# Side-chain replacements in a minibinder against a DinB-like protein

The binder covered a largely helical surface of a bacterial DinB-like domain-containing protein, extending to loops near both ends of the target chain. Much of this surface was nonpolar, with polar and charged groups among the greasy side chains. All structures and binding effects described here were inferred by computation, not observed.

Target sequence: MTITLKDILKDHVRTMHGIIRKVIDDITEEESMRTIGSSPNHIKWQTGHLVFAAMLAGGALGAEMHPPEGWDKLFGRGAEPPDKQKHFPPMAQLRAQLYDFQAQIVSQIESVAEDRLTTRRQISGTWEDTPLNAVLFLCGHDFYHCGQIAMIRHDLGRERSFG

Starting binder, 86 residues: MTVIEFLEHLFDRFKFKIDSFKDPDPDFYEIAIVKLKSMIGQVERVLKENKDDPEAKEILEEMLEKLEKLIKELKKKRKKSKKFKF

Backbone model:
């Protein structure tokens, strides 16, 4: 069986999903509101951005995913900075939504037509790209947020997730 | 886009993203190394399928060398970061 673009994309995405799980799965509700330095971007905020990145990745692949109502105002494009907001969902709810979207992304990669992956389309707003490139870019976005979460974890005094 | 072209693109984008971080935490290096090792596995599988294509083999072997070199560099940076942490 010849290795395909879908095989490579799926492995890349699953590797990133595993990394994400390692940095957020054990975060307590209290810890989820912690920040580092002067940044207001606590772990909940980072996780909410991961949810919206997953929504965009799913949409690019042809799976419509809908975060709970109101989350766009908290984590979406144009949302107020997190230090100006009062009410965030529980960290457990954010994780559950993210993991569900991640499972849907993997399933959609397995079913998506290869010509869809390589045909330019509107991804979001003025962003036009191939779904292949869009998912790859969103994995880079996920990597960034994992780096930020890892810094907060270290500041909390947690042991390293990766050795 | 061919599988080989996609692998090259994937490496270039990820290296660019790694290079964009300033003074990262040691766990950032670990995260990057995990992803690079995954990419090595993917390149090795594609190389096995292309053993009889000299041009593809050369590209893929060069890609493995670049991946291994970057991992070595990141391990050195990780070691220095842990040493000076207080």
């Amino acid at each position: 069986m010849t290795i395909t673009l879908k095989d490579i994309l799926k492995d890349h995405v699953r590797t990133m999903h595993g990394i994400i799980r390692k940095v957020i799965d054990d975060i307590t509700e209290e810890e989820s509101m912690r920040t580092i330095g002067s940044s207001p971007n606590h772990i909940k905020w980072q996780t909410g951005h991961l949810v919206f990145a997953a929504m965009l990745a799913g949409g690019a692949l042809g799976a419509e995913m809908h975060p709970p109502e109101g989350w766009d105002k908290l984590f979406g494009r144009g949302a107020e900075p997190p230090d100006k907001q009062k009410h965030f969902p529980p960290m457990a709810q954010l994780r559950a939504q993210l993991y569900d979207f991640q499972a849907q992304i993997v399933s959609q990669i397995e079913s998506v037509a290869e010509d869809r992956l390589t045909t330019r389309r509107q991804i979001s707003g003025t962003w036009e790209d191939t779904p292949l490139n869009a998912v790859l870019f969103l994995c880079g976005h996920d990597f960034y947020h994992c780096g930020q979460i890892a810094m907060i974890r270290h500041d909390l005094g947690r042991e390293r997730s990766f050795g | 886009m061919t599988v080989i072209e996609f692998l090259e693109h994937l490496f270039d984008r990820f290296k660019f993203k790694i290079d964009s971080f300033k003074d990262p935490d040691p766990d950032f290096y670990e995260i990057a190394i995990v992803k690079l090792k995954s990419m090595i596995g993917q390149v090795e599988r594609v190389l096995k399928e292309n053993k009889d294509d000299p041009e593809a083999k050369e590209i893929l072997e060069e890609m493995l060398e670049k991946l291994e070199k970057l991992i070595k560099e990141l391990k050195k940076k990780r070691k220095k970061s842990k040493k000076f942490k207080f």

The binder initially met the target through its first two helices and the loop between them. Each trial altered the template, meaning the best design so far, and was compared with it.

## 1. Lys17→Val

The Lys17→Val variant's predicted engagement with the target intensified, and it became the template. In helix 1, valine kept lysine's contacts with target Gly140 and Phe143 and added Tyr144. Binder Phe21 also reached target Gly147 and Met151, although binder His9 lost its hydrogen bond to target Asn133. A compact, uncharged side chain probably suited this aromatic patch better.

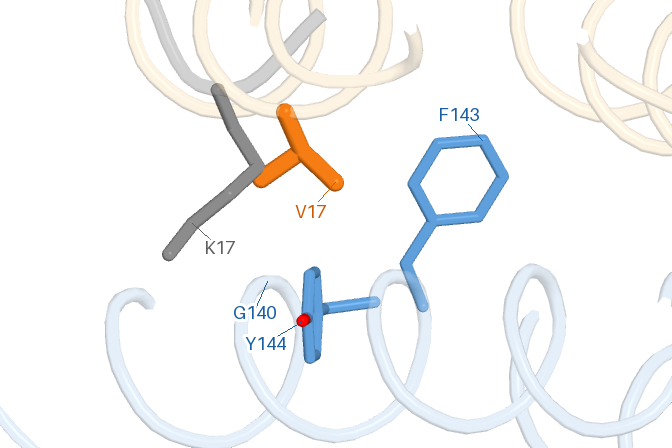
Lys17→Val beside target Gly140, Phe143 and Tyr144, with the old side chain gray, the new one orange and target residues blue. Throughout, dashed lines are the polar contacts of just the one model drawn; a bond that most other predictions lack is treated as absent in the text.

## 2. Lys35→Glu and Glu49→Pro

This variant was predicted to bind less tightly than the template. In helix 2, Lys35 had hydrogen-bonded to target His12, whereas glutamate only grazed that region. Glu49 had bonded to the backbone of target Ile3, while proline merely brushed Met1. Either loss could have mattered, as could proline's tendency to disrupt helices.

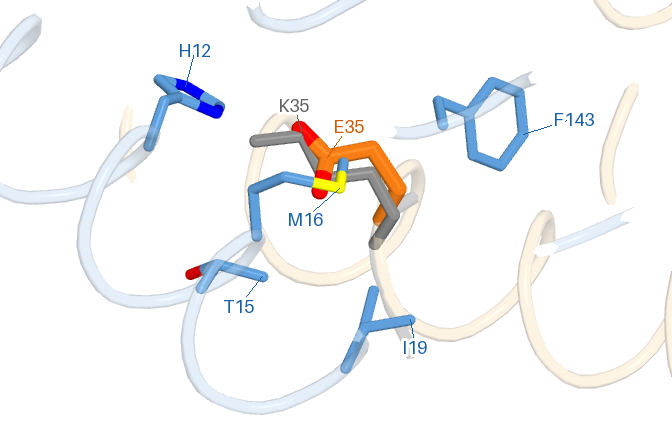
Lys35→Glu with target His12, Thr15, Met16, Ile19 and Phe143.

## 3. Lys85→Val

The computed affinity conferred by Lys85→Val roughly equaled that of the template, which was retained. Neither side chain, in the binder's tail, made lasting contact with the target, consistent with the lack of effect.

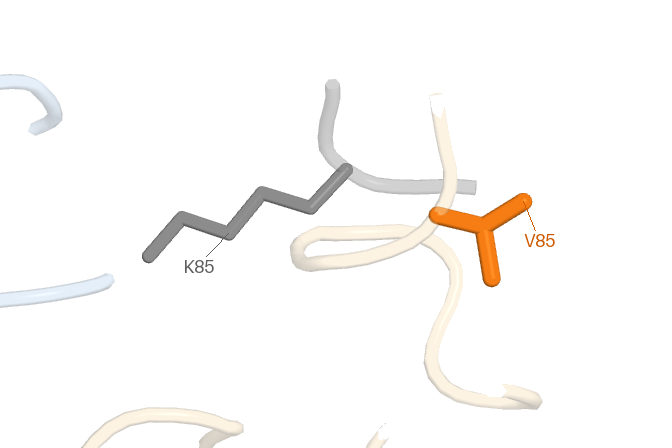
Lys85→Val, with the old binder laid onto the new pose and no target residue close enough to draw.

## 4. Ile18→Leu and Ser38→Arg

After Ile18→Leu and Ser38→Arg, the binder was expected to bind more loosely. Leucine preserved helix 1's contact with target Phe143. In helix 2, arginine kept serine's hydrogen bond to target Thr15 and added a salt bridge to Asp11. However, binder Val17 lost target Tyr144 and binder Phe21 lost Met151, suggesting that the new charge pair did not offset poorer packing elsewhere.

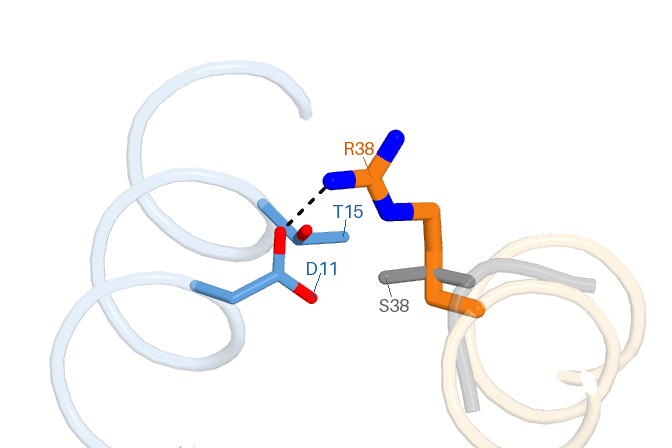
Ser38→Arg with target Asp11 and Thr15.

## 5. Arg13→Gln and Phe21→Asp

This variant's modelled engagement with the target faded sharply. In helix 1, position 13 shifted from target Phe137 to Leu136. In the loop, Phe21 had lain against target Tyr144, Gly147 and Met151, but aspartate found no stable partner. A small, charged group is a poor substitute for a ring on such a surface, though the pairing left each replacement's share unresolved.

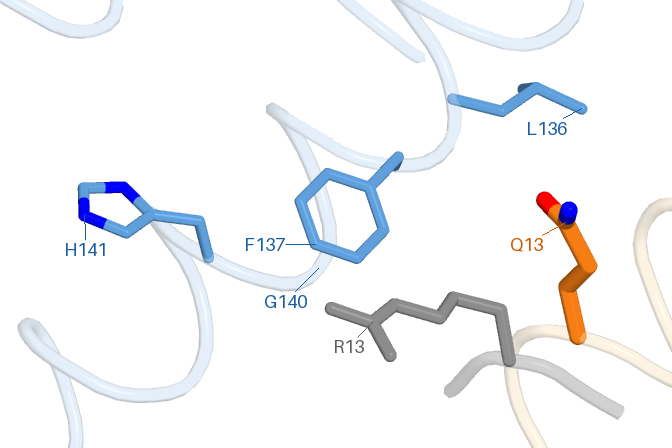
Arg13→Gln with target Leu136, Phe137, Gly140 and His141.

## 6. Phe21→Leu and Gln42→Leu

The double leucine variant was predicted to bind far less tightly than the template. Leu21 retained target Tyr144 but not Gly147 or Met151. In helix 2, Leu42 gave up glutamine's hydrogen bonds to target Asp11, His12 and the Ile8 backbone. Both variants lacking Phe21 had fared badly, hinting that ring size mattered as well as hydrophobicity.

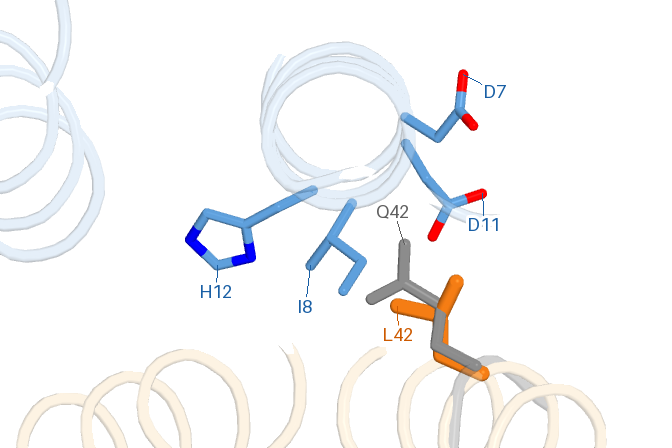
Gln42→Leu with target Asp7, Ile8, Asp11 and His12.

## 7. Phe28→Tyr and Glu30→Gln

The predicted affinity conferred by Phe28→Tyr and Glu30→Gln trailed that of the template. Early in helix 2, tyrosine kept target Phe143 but lost Gly147, while Gln30 reached target Phe162 where glutamate had lacked a steady partner. The added hydroxyl may have fitted poorly against the nonpolar surface, but neither replacement was tested alone.

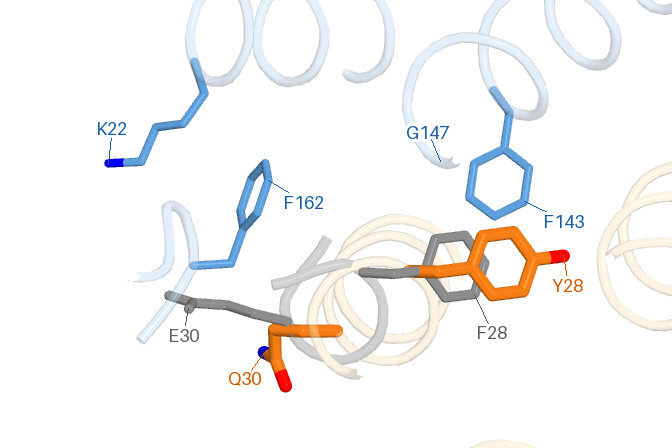
Phe28→Tyr and Glu30→Gln with target Lys22, Phe143, Gly147 and Phe162.

## 8. Asp27→Glu and Glu30→Asp

After Asp27→Glu and Glu30→Asp, the binder was expected to bind more tightly, and both were carried forward. Asp27 had only skimmed target Ala150. The longer glutamate lay along Ala150 and the target loop from Arg160 to Phe162, hydrogen-bonding to Ser161. Asp30 formed a salt bridge with target Arg160 and touched Phe162. Net charge was unchanged, so better placement of the acids probably explained the gain.

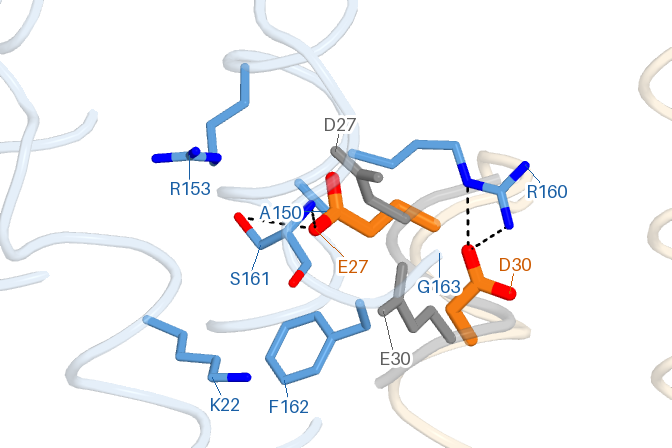
Asp27→Glu and Glu30→Asp near target Ala150, Arg153, Arg160, Ser161 and Phe162.

## 9. Arg13→Gln

The Arg13→Gln variant's computed engagement with the target weakened. Arginine had spanned target Leu136 and Phe137, whereas the shorter glutamine contacted only Leu136, adding a hydrogen bond to its backbone. Reduced reach may have contributed on this template, but binder Glu27 and Gln42 also shifted their contacts, leaving the cause uncertain.

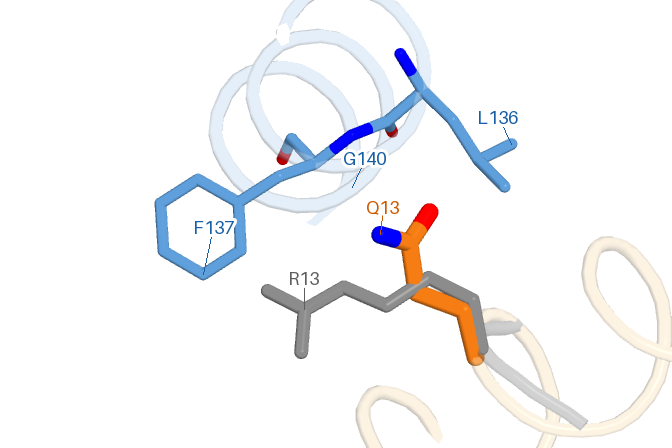
Arg13→Gln with target Leu136, Phe137 and Gly140.

## 10. Ala56→Asn

Taken alone, Ala56→Asn was predicted to leave binding about as tight as in the template, and it was not kept. This helix 3 position had no persistent target contact with either side chain.

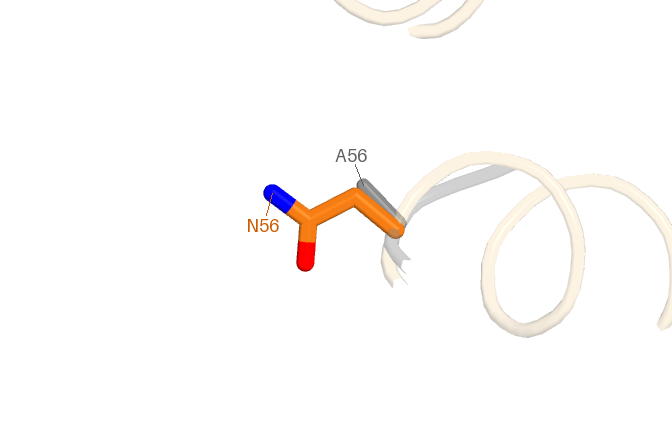
Ala56→Asn, with no target residue near enough to be drawn.

## 11. Leu10→Met and Lys35→Leu

The predicted affinity conferred by Leu10→Met and Lys35→Leu exceeded that of the template, and this variant took its place. In helix 1, flexible methionine kept target His12 and Leu136 and also reached Ile8. Leu35 exchanged lysine's hydrogen bonds to target His12 for nonpolar contact with Met16, Ile19 and Phe143. Fuller hydrophobic coverage plausibly outweighed the lost bonds, although the credit could not be divided.

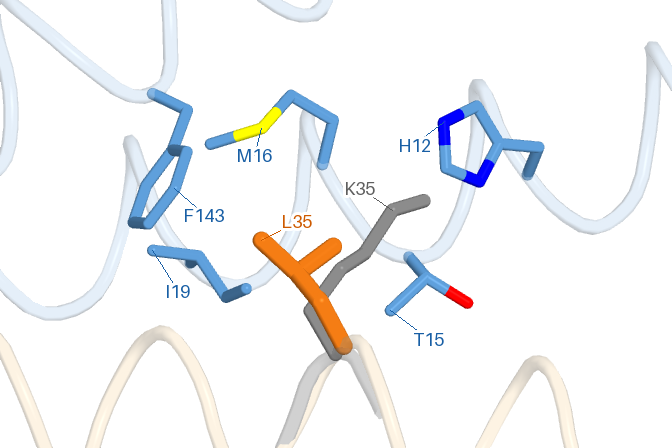
Lys35→Leu with target His12, Thr15, Met16, Ile19 and Phe143.

## 12. Pro26→Ala and Gln42→Leu

After Pro26→Ala and Gln42→Leu, the binder was expected to bind as before, so the template stood. Pro26, at the start of helix 2, had made only glancing contact with target His154, and alanine made none that lasted. Leu42 rested against target Ile8 and Asp11 without glutamine's bond to the Ile8 backbone. This tolerance pointed toward Phe21→Leu as the main liability in trial 6, though the templates differed.

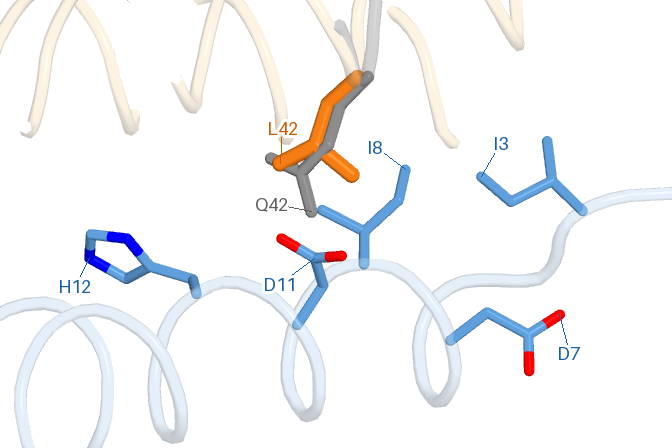
Gln42→Leu with target Ile3, Asp7, Ile8, Asp11 and His12.

## 13. His9→Lys and Ile31→Ala

This variant's modelled engagement with the target remained steady, and it was not adopted. Lys9 preserved helix 1's contact with target Leu136. In helix 2, Ala31 kept target Phe162 but lost Ile19, Phe143 and Cys146. Binder Arg13 gained a hydrogen bond to the target Phe137 backbone, but the contacts did not clearly explain why so much lost packing was tolerated.

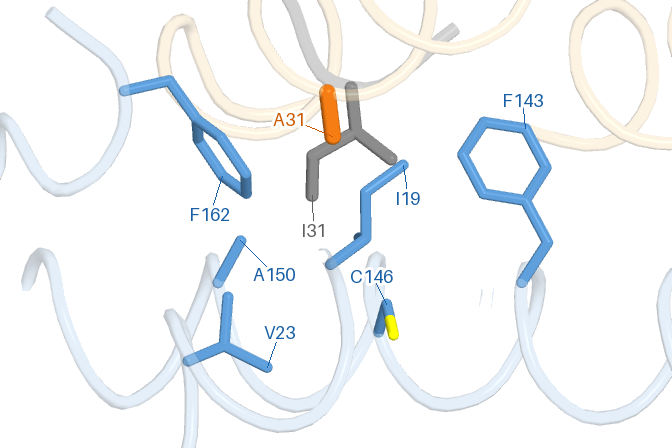
Ile31→Ala with target Ile19, Val23, Phe143, Cys146, Ala150 and Phe162.

## 14. Arg13→Gln and Glu58→Lys

This variant was predicted to bind about as tightly as the template, which stayed in place. Gln13 again held target Leu136 without Phe137, and position 58 in helix 3 had no steady target contact with either charge. Losing Phe137 was therefore not always costly. The newer template or Lys58 might account for the difference from trial 9.

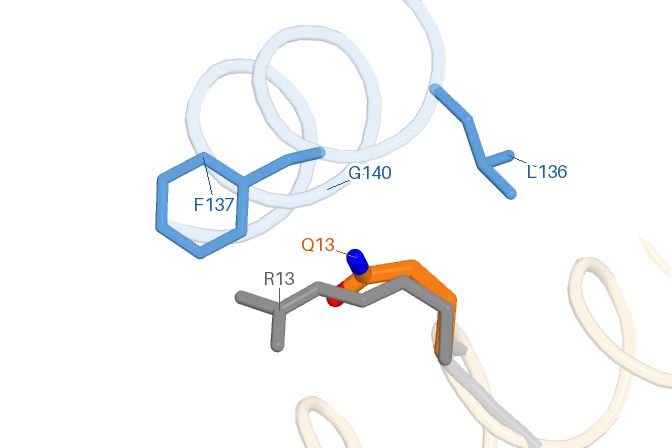
Arg13→Gln beside target Leu136, Phe137 and Gly140.

## 15. Leu7→Phe and Ser38→Ile

The computed affinity conferred by Leu7→Phe and Ser38→Ile matched that of the template, and neither was kept. Phenylalanine in helix 1 met target Ile8, as leucine had. Ile38 traded serine's hydrogen bond to target Thr15 for packing against His12 and Thr15, apparently an even exchange.

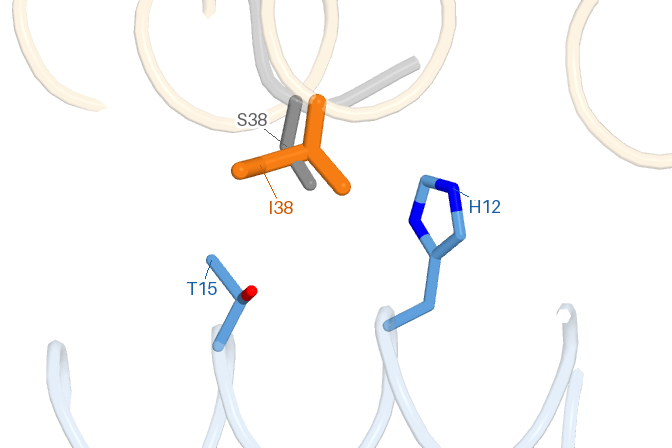
Ser38→Ile with target His12 and Thr15.

## 16. Val3→Glu and Asp25→Thr

After Val3→Glu and Asp25→Thr, binding was expected to stay much the same, leaving the template unchanged. At the start of helix 1, glutamate kept target Thr4, Leu5 and Ile8 and added a hydrogen bond to the Leu5 backbone. In the loop, Thr25 retained target Met151 and His154 but lost Ala150 and the hydrogen bond to His154. The changes may have canceled, or each may have been minor.

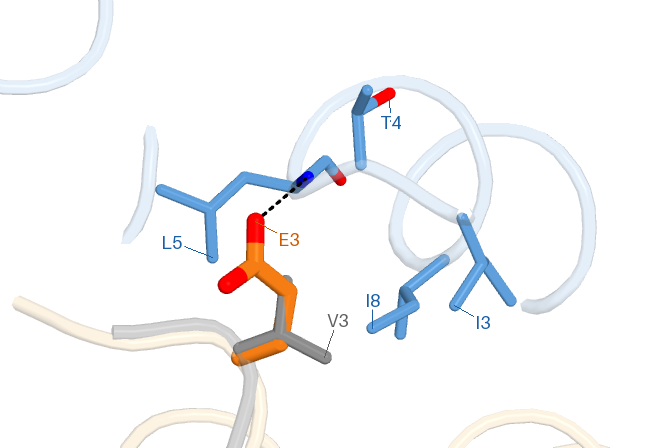
Val3→Glu with target Ile3, Thr4, Leu5 and Ile8.

## 17. Glu49→Gln and Lys82→Ile

This variant's predicted engagement with the target held level, so it was set aside. Like glutamate, Gln49 hydrogen-bonded to the target's N-terminal backbone, now at Met1 and Ile3 instead of Thr2 and Ile3. Such bonds need no formal charge, which may explain the tolerance. Tail position 82 lacked a stable target partner before and after.

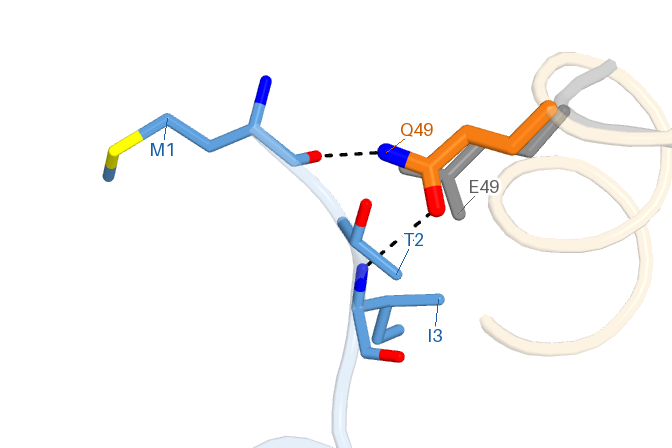
Glu49→Gln with target Met1, Thr2 and Ile3.

## 18. Asp25→Thr and Lys85→Glu

This variant was predicted to bind about as tightly as the template and did not replace it. Thr25 again lost target Ala150 and the hydrogen bond to His154. Glu85 in the tail and binder Glu27 both formed new bonds to that histidine, while Glu27 released target Ser161. The polar contacts at this edge seemed able to rearrange without net benefit.

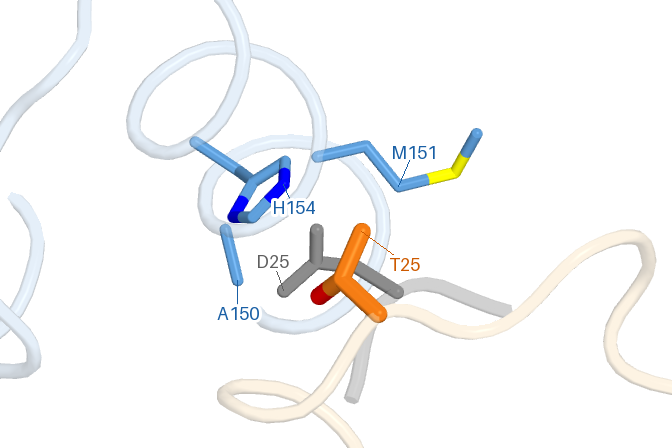
Asp25→Thr with target Ala150, Met151 and His154.

## The resulting design

The best design came from trial 11 and carried Leu10→Met, Lys17→Val, Asp27→Glu, Glu30→Asp and Lys35→Leu. It was predicted to bind far better than the starting design, with a confidently modelled interface.

Final sequence: MTVIEFLEHMFDRFKFVIDSFKDPDPEFYDIAIVLLKSMIGQVERVLKENKDDPEAKEILEEMLEKLEKLIKELKKKRKKSKKFKF

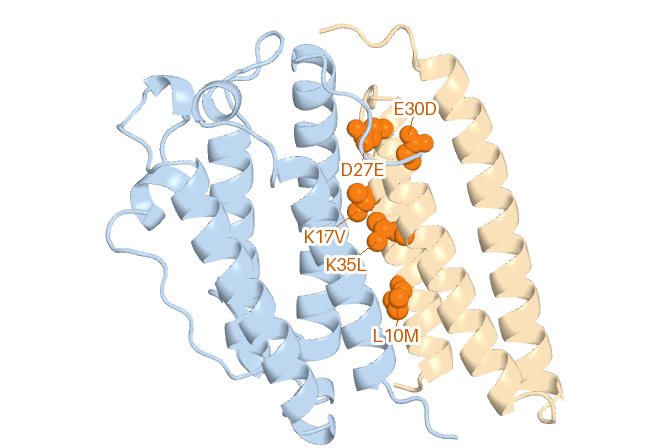
The final complex, with the target pale blue, the binder pale orange and side chains that differ from the start as orange spheres.

## What the predictions favor

The predictions favored nonpolar coverage of the target's helices, centered on Phe143. Binder Phe14, Val17, Ile18, Phe28, Ala32 and Leu35 all met that ring, as did Ile31, although alanine there was tolerated alongside Lys9. Binder Phe6 and Met10 covered the area around target Ile8 and Leu136, and binder Phe21 spread across target Tyr144, Gly147 and Met151. Only Val17 was isolated as an improvement, while Met10 and Leu35 were supported as a pair.

At the target's C-terminal loop, the models favored well-placed acids, with binder Glu27 reaching the backbone and Asp30 pairing with target Arg160. Binder position 49 accepted either glutamate or glutamine for bonding to the target's N-terminal backbone, whereas the hydrogen bonds of binder Asp25, Ser38 and Gln42 appeared dispensable in some combinations.

The predictions argued most strongly against replacing binder Phe21 with a smaller or charged residue, though both such trials included a second change. Binder Glu35 with Pro49, Leu18 with Arg38, and Tyr28 with Gln30 were also disfavored, and arginine remained the safer choice at position 13. Replacements tried in helix 3 and the tail brought no predicted gain.